# Fitting an antibody Fv to an archaeal NifU-domain protein

This site posed a mixed chemical problem: methionines and aromatic rings on its helices lay beside charged side chains and a loop of small residues. A binder had to cover the greasy parts without stranding polar groups away from water. The target was an archaeal NIF system FeS cluster assembly NifU C-terminal domain-containing protein. All structures and binding changes here were computational predictions rather than experimental observations.

Target sequence: MVDKQVILDSVGPVQAILDAHDGIVNVLDTTDGVIMISLEGGCTGCSATPMTAMQIYYSLMKLEEVNDVIFANGELPAYMRSFIDDKLNIEQE

Starting Fv: VH: EVQLVESGPALVKPTQTLTLTCSFSGFSLSTSSVIVSWIRQPPGKALEWLALIGKASSSDYITYSSSLKTRLTISKDTSKSQVVLTMTNMDPVDTATYYCARLVLEVEEPSVYFDLWGRGTLVTVSS VL: QPVLTQPPSASGTPGQRVTISCSGSSSIMGSSSISWYQQVPGTAPKLLIYGNNKRPSGVPDRFSGSKSATSASLAISGLQSEDEADYYCAAADDSDEGIYVFGGGTKLTVL

Here is the predicted structure of the unmutated complex.
């Protein structure tokens, strides 16, 4: 089971941007290396969803102990996930 | 040189099915994360996104415009380097120039955009 | 109502600076980067700006982009006659099954 603090530390730069806009990265579950995330855009007119979700997904999927990342509210569009999966495949080869 | 070229009929009768082909050169649909979209533009009007097709780990990923999804089918033929769009039940309001375009995502400085466009093909729907 | 709203027209004289606005909901403006496309009449659109303010290779630096919480702007300095075209802003849409939206376009006339 992956420590939630390790996950939070891995997204620290993104969290700093979100903090400036009252956005929050919530780690809801880490069972079996499947990281469940929700993003909260707290400020009026601020949302960190598709672009931030893409950055978080990319950063977390590089970690050896992470098997998958799921955004609870659908913040990561499937076409972006597909693109990042292919990018990660090329980088690891 | 990387190129996209649209092809299909210039004239379609109402109720017929339109089939458009986007042909590629200079990159591979089978080995890359290339995402291809169809966009249309009625004469004198704005651009309208229609559909995309891209690669998932073991299968293609497909998304349609919510307003047109019941009329659209997108597919690809990697052996021919082609993407095909079909649109059923054509109507005169569907008269437009149809473009195919390559979608790019940037992760580190995140952005989504079309960096490469075909020249477009005009489809007129008329009896 | 269009998701991204642009003025239908803009104009300027050679040498002037012209700006074209693009406004949208706080959701789309906060969650997505803005791109801009130039379309000379009778031709395909061409990418002009991506990532709010970045220029692809071959686009002159007199084209610049910016974004705030409620709007984005394309600026053209040193206006030239060849800049007469339609300009579209666009963004990924995170609010429904549609994944990309274009603004209504702005026709720029060079007087």
């Amino acid at each position: 089971m992956v420590d939630k603090q390790v996950i939070l530390d891995s997204v620290g730069p993104v969290q700093a941007i979100l903090d400036a806009h009252d956005g929050i990265v919530n780690v809801l579950d880490t069972t079996d290396g499947v990281i469940m995330i929700s993003l909260e855009g707290g400020c009026t007119g601020c949302s960190a969803t598709p672009m931030t979700a893409m950055q978080i997904y990319y950063s977390l999927m590089k970690l050896e102990e992470v098997n998958d990342v799921i955004f609870a509210n659908g913040e990561l569009p499937a076409y972006m996930r597909s693109f990042i999966d292919d990018k990660l495949n090329i980088e690891q080869e | 040189e990387v190129q996209l070229v649209e092809s299909g009929p210039a004239l379609v009768k109402p109720t017929q099915t339109l089939t458009l082909t986007c042909s590629f050169s200079g990159f591979s649909l089978s080995t890359s994360s290339v995402i291809v979209s169809w966009i249309r533009q009625p004469p004198g009007k704005a651009l309208e996104w229609l559909a995309l097709i891209g690669k998932a780990s073991s299968s293609d990923y497909i998304t349609y415009s919510s307003s047109l999804k019941t009329r659209l089918t997108i597919s690809k033929d990697t052996s021919k380097s082609q993407v095909v769009l079909t649109m059923t039940n054509m109507d005169p309001v569907d008269t437009a120039t149809y473009y195919c375009a390559r979608l790019v995502l940037e992760v580190e400085e995140p952005s989504v955009y079309f960096d490469l466009w075909g020249r477009g093909t005009l489809v007129t729907v008329s009896s | 109502q269009p998701v991204l709203t642009q003025p239908p027209s803009a104009s300027g004289t050679p040498g002037q600076r012209v700006t074209i606005s693009c406004s949208g909901s706080s959701s789309i403006m906060g969650s997505s980067s803005i791109s801009w496309y130039q379309q000379v009449p009778g031709t395909a659109p061409k990418l002009l700006i991506y990532g709010n303010n970045k220029r692809p290779s071959g686009v002159p630096d007199r084209f610049s982009g910016s974004k705030s919480a409620t709007s984005a702007s394309l600026a053209i300095s040193g206006l030239q006659s060849e800049d007469e075209a339609d300009y579209y802003c666009a963004a990924a849409d995170d609010s429904d099954e549609g994944i990309y939206v274009f603004g209504g376009g702005t026709k720029l006339t060079v007087l």

Numbering is sequential along each chain, not by an antibody convention. Binder residues are labelled heavy-chain or light-chain, and all others belong to the target. Each trial was built on and compared with the template, meaning the best design up to that point.

## Trial 1

With heavy-chain V107F + light-chain D94T, computed binding held steady, and the template stayed. In CDR-H3, the phenylalanine kept valine's contacts with M54, Y58 and K87 and added F83 and I84, while heavy-chain L105 lost Y79. In CDR-L3, threonine lay against P50 as aspartate had. The extra hydrophobic coverage brought no net benefit in this pairing.

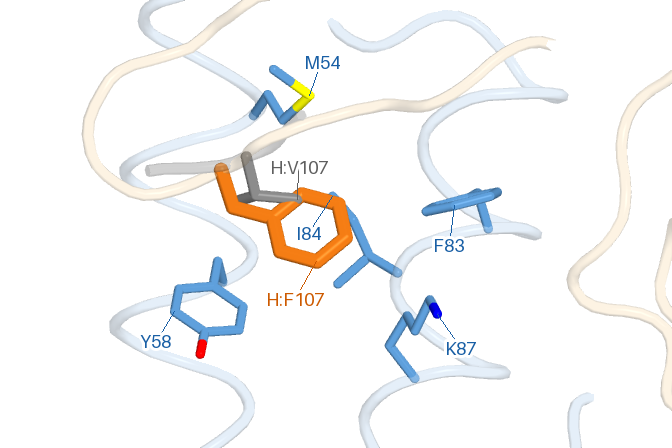
Heavy-chain V107F near M54, Y58, F83, I84 and K87, with the old side chain gray, the new one orange and target residues blue. Only one of the repeated predictions is pictured each time, with dashes for its possible hydrogen bonds; the description keeps to bonds found in a majority of the models.

## Trial 2

Light-chain D94S raised computed binding and became the template. Aspartate had rested against P50, whereas serine only grazed A48, T49 and P50. A carboxylate is costly to strip of water beside an uncharged loop, so a small neutral residue plausibly fitted better. Threonine had also removed the charge, but its branching or the accompanying substitution may have masked any benefit.

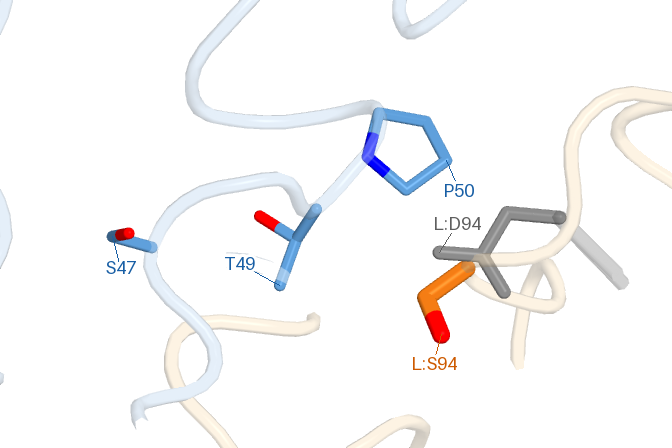
Light-chain D94S beside S47, T49 and P50.

## Trial 3

Computed binding went down with heavy-chain E108Y + V112F, and both were dropped. In the template, the glutamate hydrogen-bonded to Y58 and the valine sat against M51. The variant could not be placed reliably on the target, so its contacts offered no explanation. Two new rings may have crowded CDR-H3.

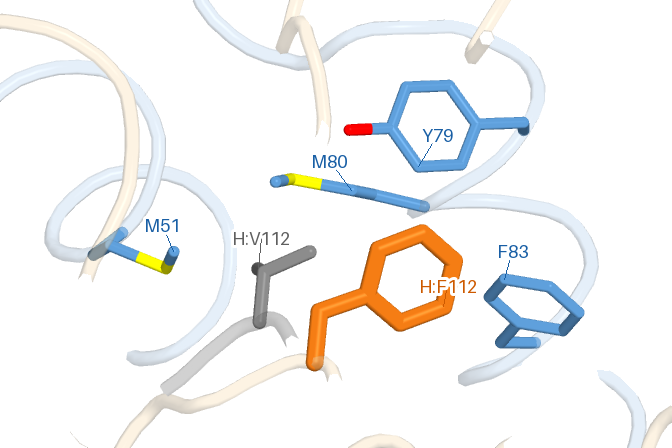
Heavy-chain V112F with M51, Y79, M80 and F83.

## Trial 4

Heavy-chain I35L + S111L lowered computed binding, leaving the template in place. The CDR-H1 leucine reached Y79 as well as isoleucine's partner, F83, while position 111 in CDR-H3 still only brushed M51. Heavy-chain P110 and light-chain I99 also gained contacts, so the contacts did not account for the decline.

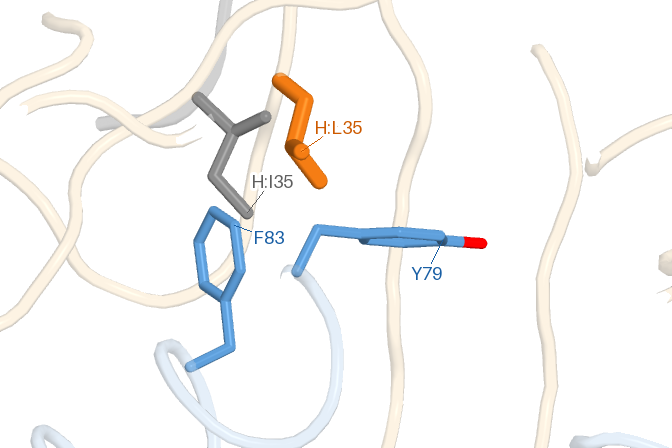
Heavy-chain I35L next to Y79 and F83.

## Trial 5

Light-chain I28M + I99V sent computed binding sharply up, and both entered the template. Neither isoleucine had held a steady target contact. Now the CDR-L1 methionine lay against S47 and A48, and the CDR-L3 valine against Y79. Light-chain V3 also met S47, while light-chain S27 hydrogen-bonded to the S47 backbone and touched A48.

Flexible, unbranched methionine may have helped the light chain settle along this loop, although the trial did not separate the two substitutions.

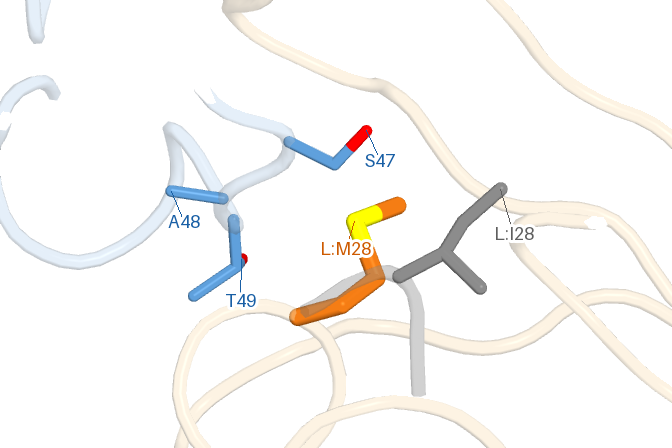
Light-chain I28M alongside S47, A48 and T49.

## Trial 6

For heavy-chain S33R + L105A, computed binding fell steeply, and the pair was discarded. The CDR-H1 serine had only skimmed F83, but the CDR-H3 leucine had nestled among M54, Y79, M80 and F83. No dependable pose emerged for the variant. Alanine probably left that hydrophobic patch underfilled, though the bulky arginine could also have interfered.

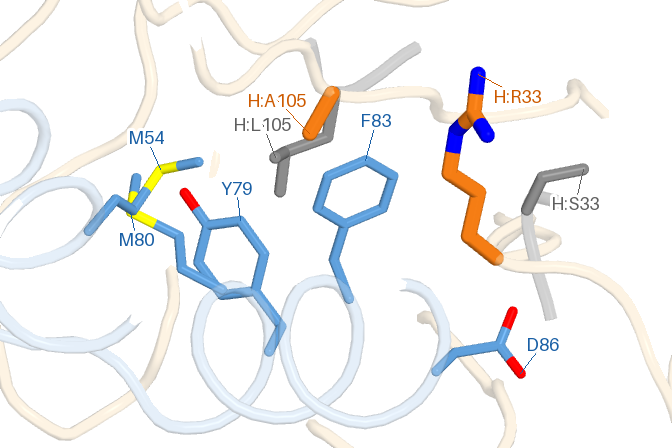
Heavy-chain L105A + S33R with M54, Y79, M80, F83 and D86.

## Trial 7

Heavy-chain S57K + light-chain D93S left computed binding about level, so neither was kept. The CDR-H2 lysine retained a backbone hydrogen bond to D86 and traded serine's side-chain bond for a salt bridge with E93. In CDR-L3, aspartate had hydrogen-bonded to S47 and the A48 backbone, but serine made only glancing contacts. Gains and losses may have cancelled.

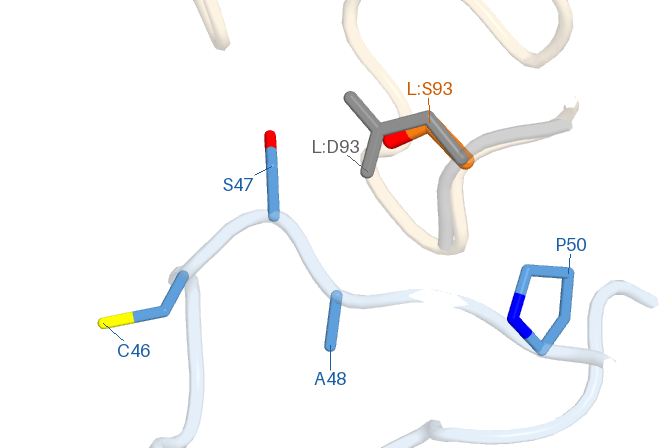
Light-chain D93S near C46, S47, A48 and P50.

## Trial 8

Light-chain M28Y + A92L brought computed binding down and was set aside. Tyrosine lost methionine's hold on S47 and A48. The CDR-L3 leucine reached beyond alanine's partner, P50, to M51 and M80, but the pose shifted and heavy-chain contacts with D86 rearranged. Either larger side chain might have unseated the Fv.

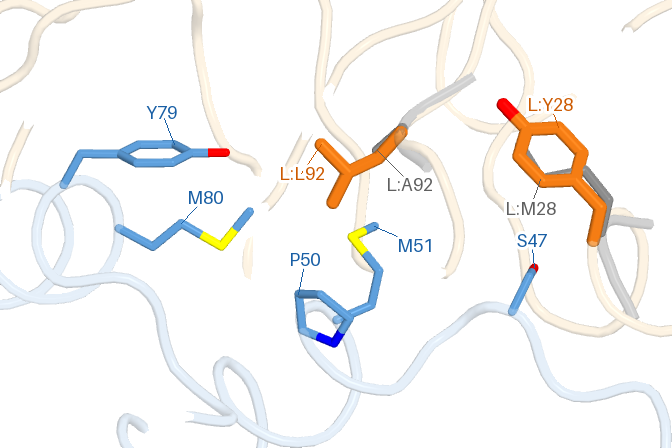
Light-chain A92L + M28Y with S47, P50, M51, Y79 and M80, the old binder overlaid on the new pose.

## Trial 9

A large drop in computed binding followed heavy-chain S32G + light-chain A92P, and the template stood. Glycine gave up serine's contact with D86. Proline left P50 and only brushed M51, Y79 and M80. Elsewhere, heavy-chain E108 lost Y58 and heavy-chain V107 lost I84. Glycine loosens a backbone and proline restricts it, so altered loop shapes were a plausible cause.

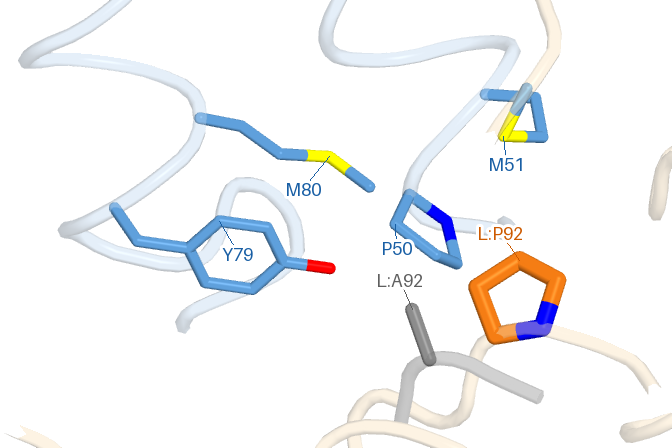
Light-chain A92P among P50, M51, Y79 and M80.

## Trial 10

Heavy-chain L105S on its own cut computed binding heavily and was rejected. Of leucine's partners M54, Y79, M80 and F83, serine kept only F83. The pose moved, and heavy-chain V107 came away from M54. Together with the earlier alanine variant, this suggested that the patch needed a sizeable nonpolar side chain.

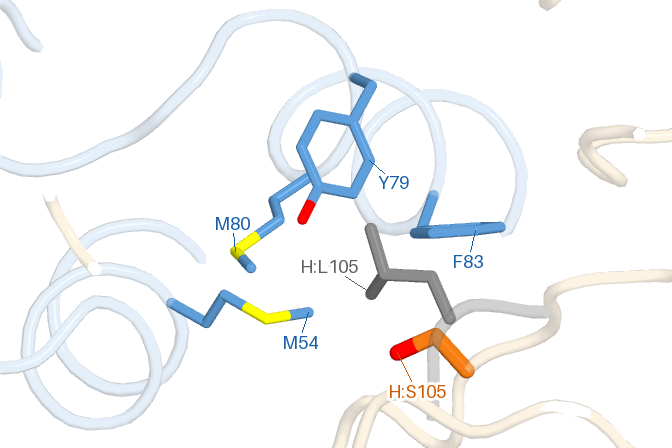
Heavy-chain L105S facing M54, Y79, M80 and F83.

## Trial 11

Computed binding went up with heavy-chain L105I + light-chain S32G, making this the new template. Isoleucine held M54, Y79 and F83 but not M80. The CDR-L1 glycine, like serine, just grazed T49 and M51. Light-chain P2 gained S47, while heavy-chain E108 lost both its hydrogen bond to Y58 and its closeness to the like-charged E91.

Isoleucine preserved the nonpolar bulk that alanine and serine lacked, but neither substitution could be credited alone.

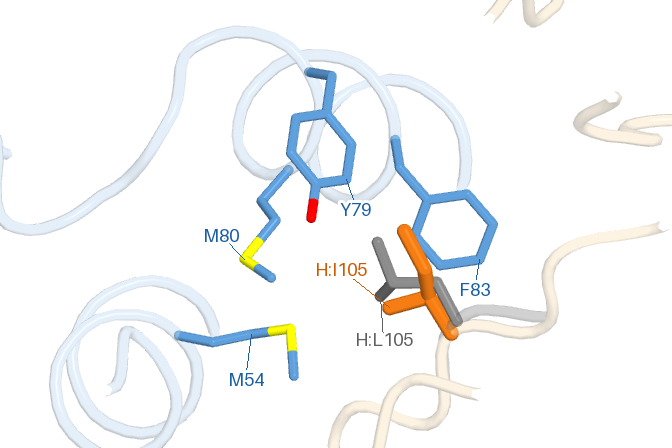
Heavy-chain L105I with M54, Y79, M80 and F83.

## Trial 12

Light-chain S33L + D93Q reduced computed binding and was not carried forward. The CDR-L1 leucine met M51 just as serine had. Glutamine lost aspartate's hydrogen bonds to S47 and the A48 backbone, and light-chain S27 lost its backbone bond with T49. The short carboxylate probably suited this loop better, although its earlier replacement by serine had been tolerated alongside heavy-chain S57K.

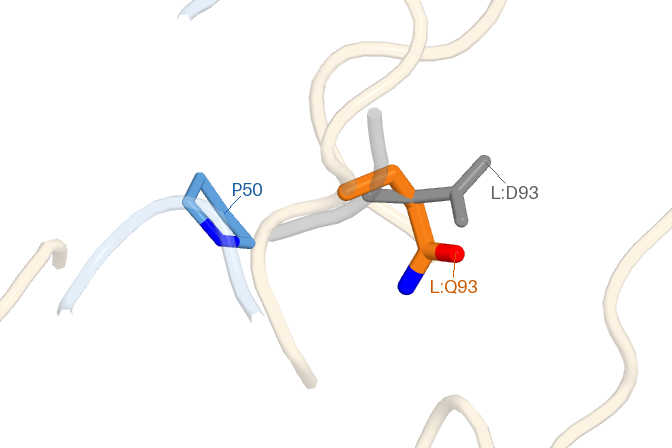
Light-chain D93Q near P50, the old binder overlaid on the new pose.

## Trial 13

There was little change in computed binding with light-chain D96N + V99I, so the template was retained. Asparagine brushed G45 where aspartate had made no steady contact, and isoleucine lay against Y79 as valine had. Tolerance of the restored isoleucine hinted that light-chain I28M had mattered more in trial 5, though the background now differed.

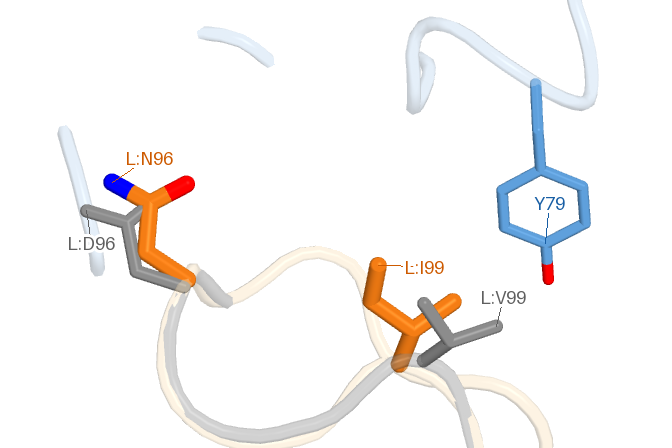
Light-chain V99I + D96N, shown with Y79.

## Trial 14

With light-chain S27Y + S31Y, computed binding declined, and both serines stayed. The tyrosine at 27 touched A48 and T49 but lost the backbone bond to T49. The one at 31 reached I17, L18 and H21, away from serine's faint contacts with T49, M51 and T52. Meanwhile, light-chain M28 lost S47 and A48. The rings apparently found new surface at the expense of the close fit to the loop.

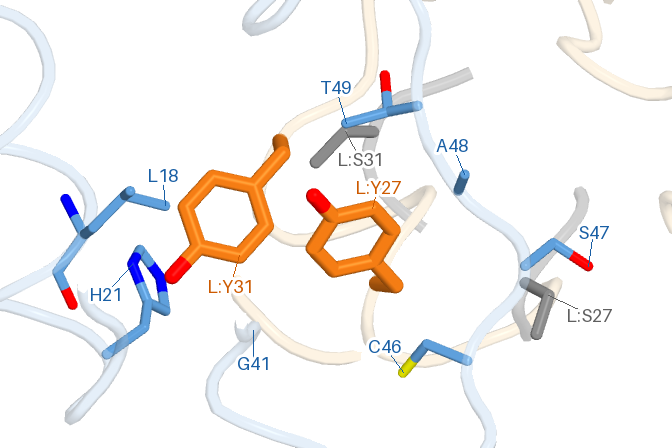
Light-chain S31Y + S27Y with L18, H21, S47, A48 and T49.

## Trial 15

Heavy-chain I35V + light-chain G32H weakened computed binding and was dropped. The shorter valine lost isoleucine's contact with F83. Histidine, despite its size, touched T49 and M51 no more firmly than glycine, and light-chain S27 lost A48. Either poorer coverage of F83 or crowding in CDR-L1 could have been responsible.

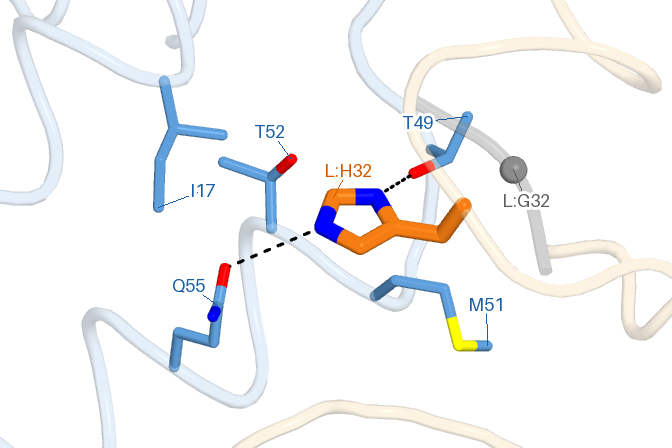
Light-chain G32H near T49, M51, T52 and Q55, the old binder overlaid on the new pose.

## Trial 16

The single substitution heavy-chain E108Q took computed binding down, so glutamate remained. Glutamine still lay against Y58 and added a backbone hydrogen bond to Q55, but light-chain P2 and S27 lost their contacts with S47, A48 and T49. The negative charge may have helped position the Fv, although the local contacts did not show how.

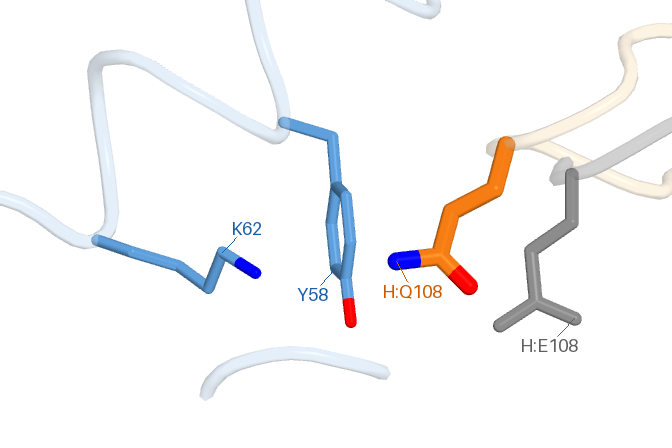
Heavy-chain E108Q with Y58 and K62.

## Trial 17

Computed binding fell with heavy-chain E106M + light-chain S31G, and neither was adopted. The CDR-H3 methionine only skimmed M54, as glutamate had, and glycine's contacts were as faint as serine's. Heavy-chain E108 gained a salt bridge to K87 but also approached the like-charged E91. Light-chain P2 and S27 again lost their hold on the target loop, which may have been the greater cost.

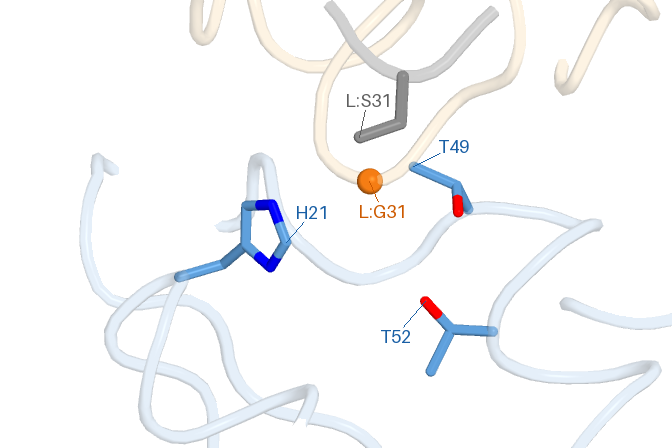
Light-chain S31G near H21, T49 and T52.

## The resulting design

The best design came from trial 11 and carried heavy-chain L105I with light-chain I28M + S32G + D94S + I99V. Its computed binding was far above that of the starting Fv, and its interface was predicted with confidence.

Final Fv: VH: EVQLVESGPALVKPTQTLTLTCSFSGFSLSTSSVIVSWIRQPPGKALEWLALIGKASSSDYITYSSSLKTRLTISKDTSKSQVVLTMTNMDPVDTATYYCARLVIEVEEPSVYFDLWGRGTLVTVSS VL: QPVLTQPPSASGTPGQRVTISCSGSSSMMGSGSISWYQQVPGTAPKLLIYGNNKRPSGVPDRFSGSKSATSASLAISGLQSEDEADYYCAAADSSDEGVYVFGGGTKLTVL

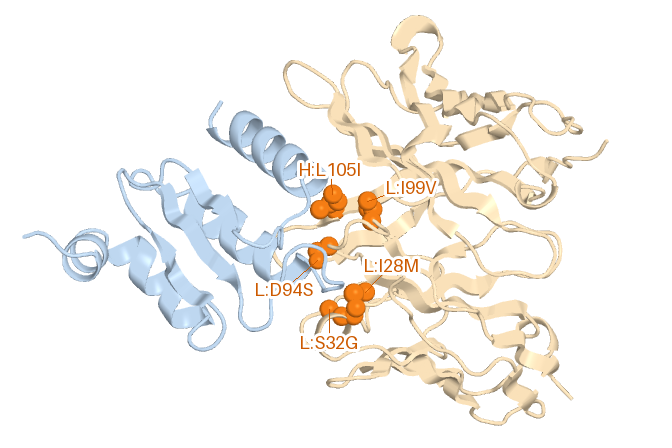
The whole final complex, with the target pale blue, the binder pale orange and side chains that differ from the start as orange spheres.

## What this target wants

On the helices, the predictions favored medium-sized nonpolar side chains. Heavy-chain 105 needed leucine or isoleucine against M54, Y79 and F83. Around it, heavy-chain I35, L52, Y61 and V107 and light-chain V99 covered the aromatic residues, while heavy-chain P110 and V112 covered M51. Glutamate was preferred to glutamine at heavy-chain 108, beside Y58.

From C46 to P50, the predictions favored a close fit with hydrogen bonds to the target backbone. Light-chain S27, D93 and S94 supplied those bonds in the final design, with light-chain M28 against S47 and A48 and light-chain A92 against P50.

The clearest things to avoid were a small residue at heavy-chain 105 and aspartate at light-chain 94. On the evidence of paired substitutions only, the predictions also disfavored aromatic rings in CDR-L1 and leucine or proline at light-chain 92. Added contacts often failed to raise computed binding, particularly when the light chain's hold on the target loop loosened.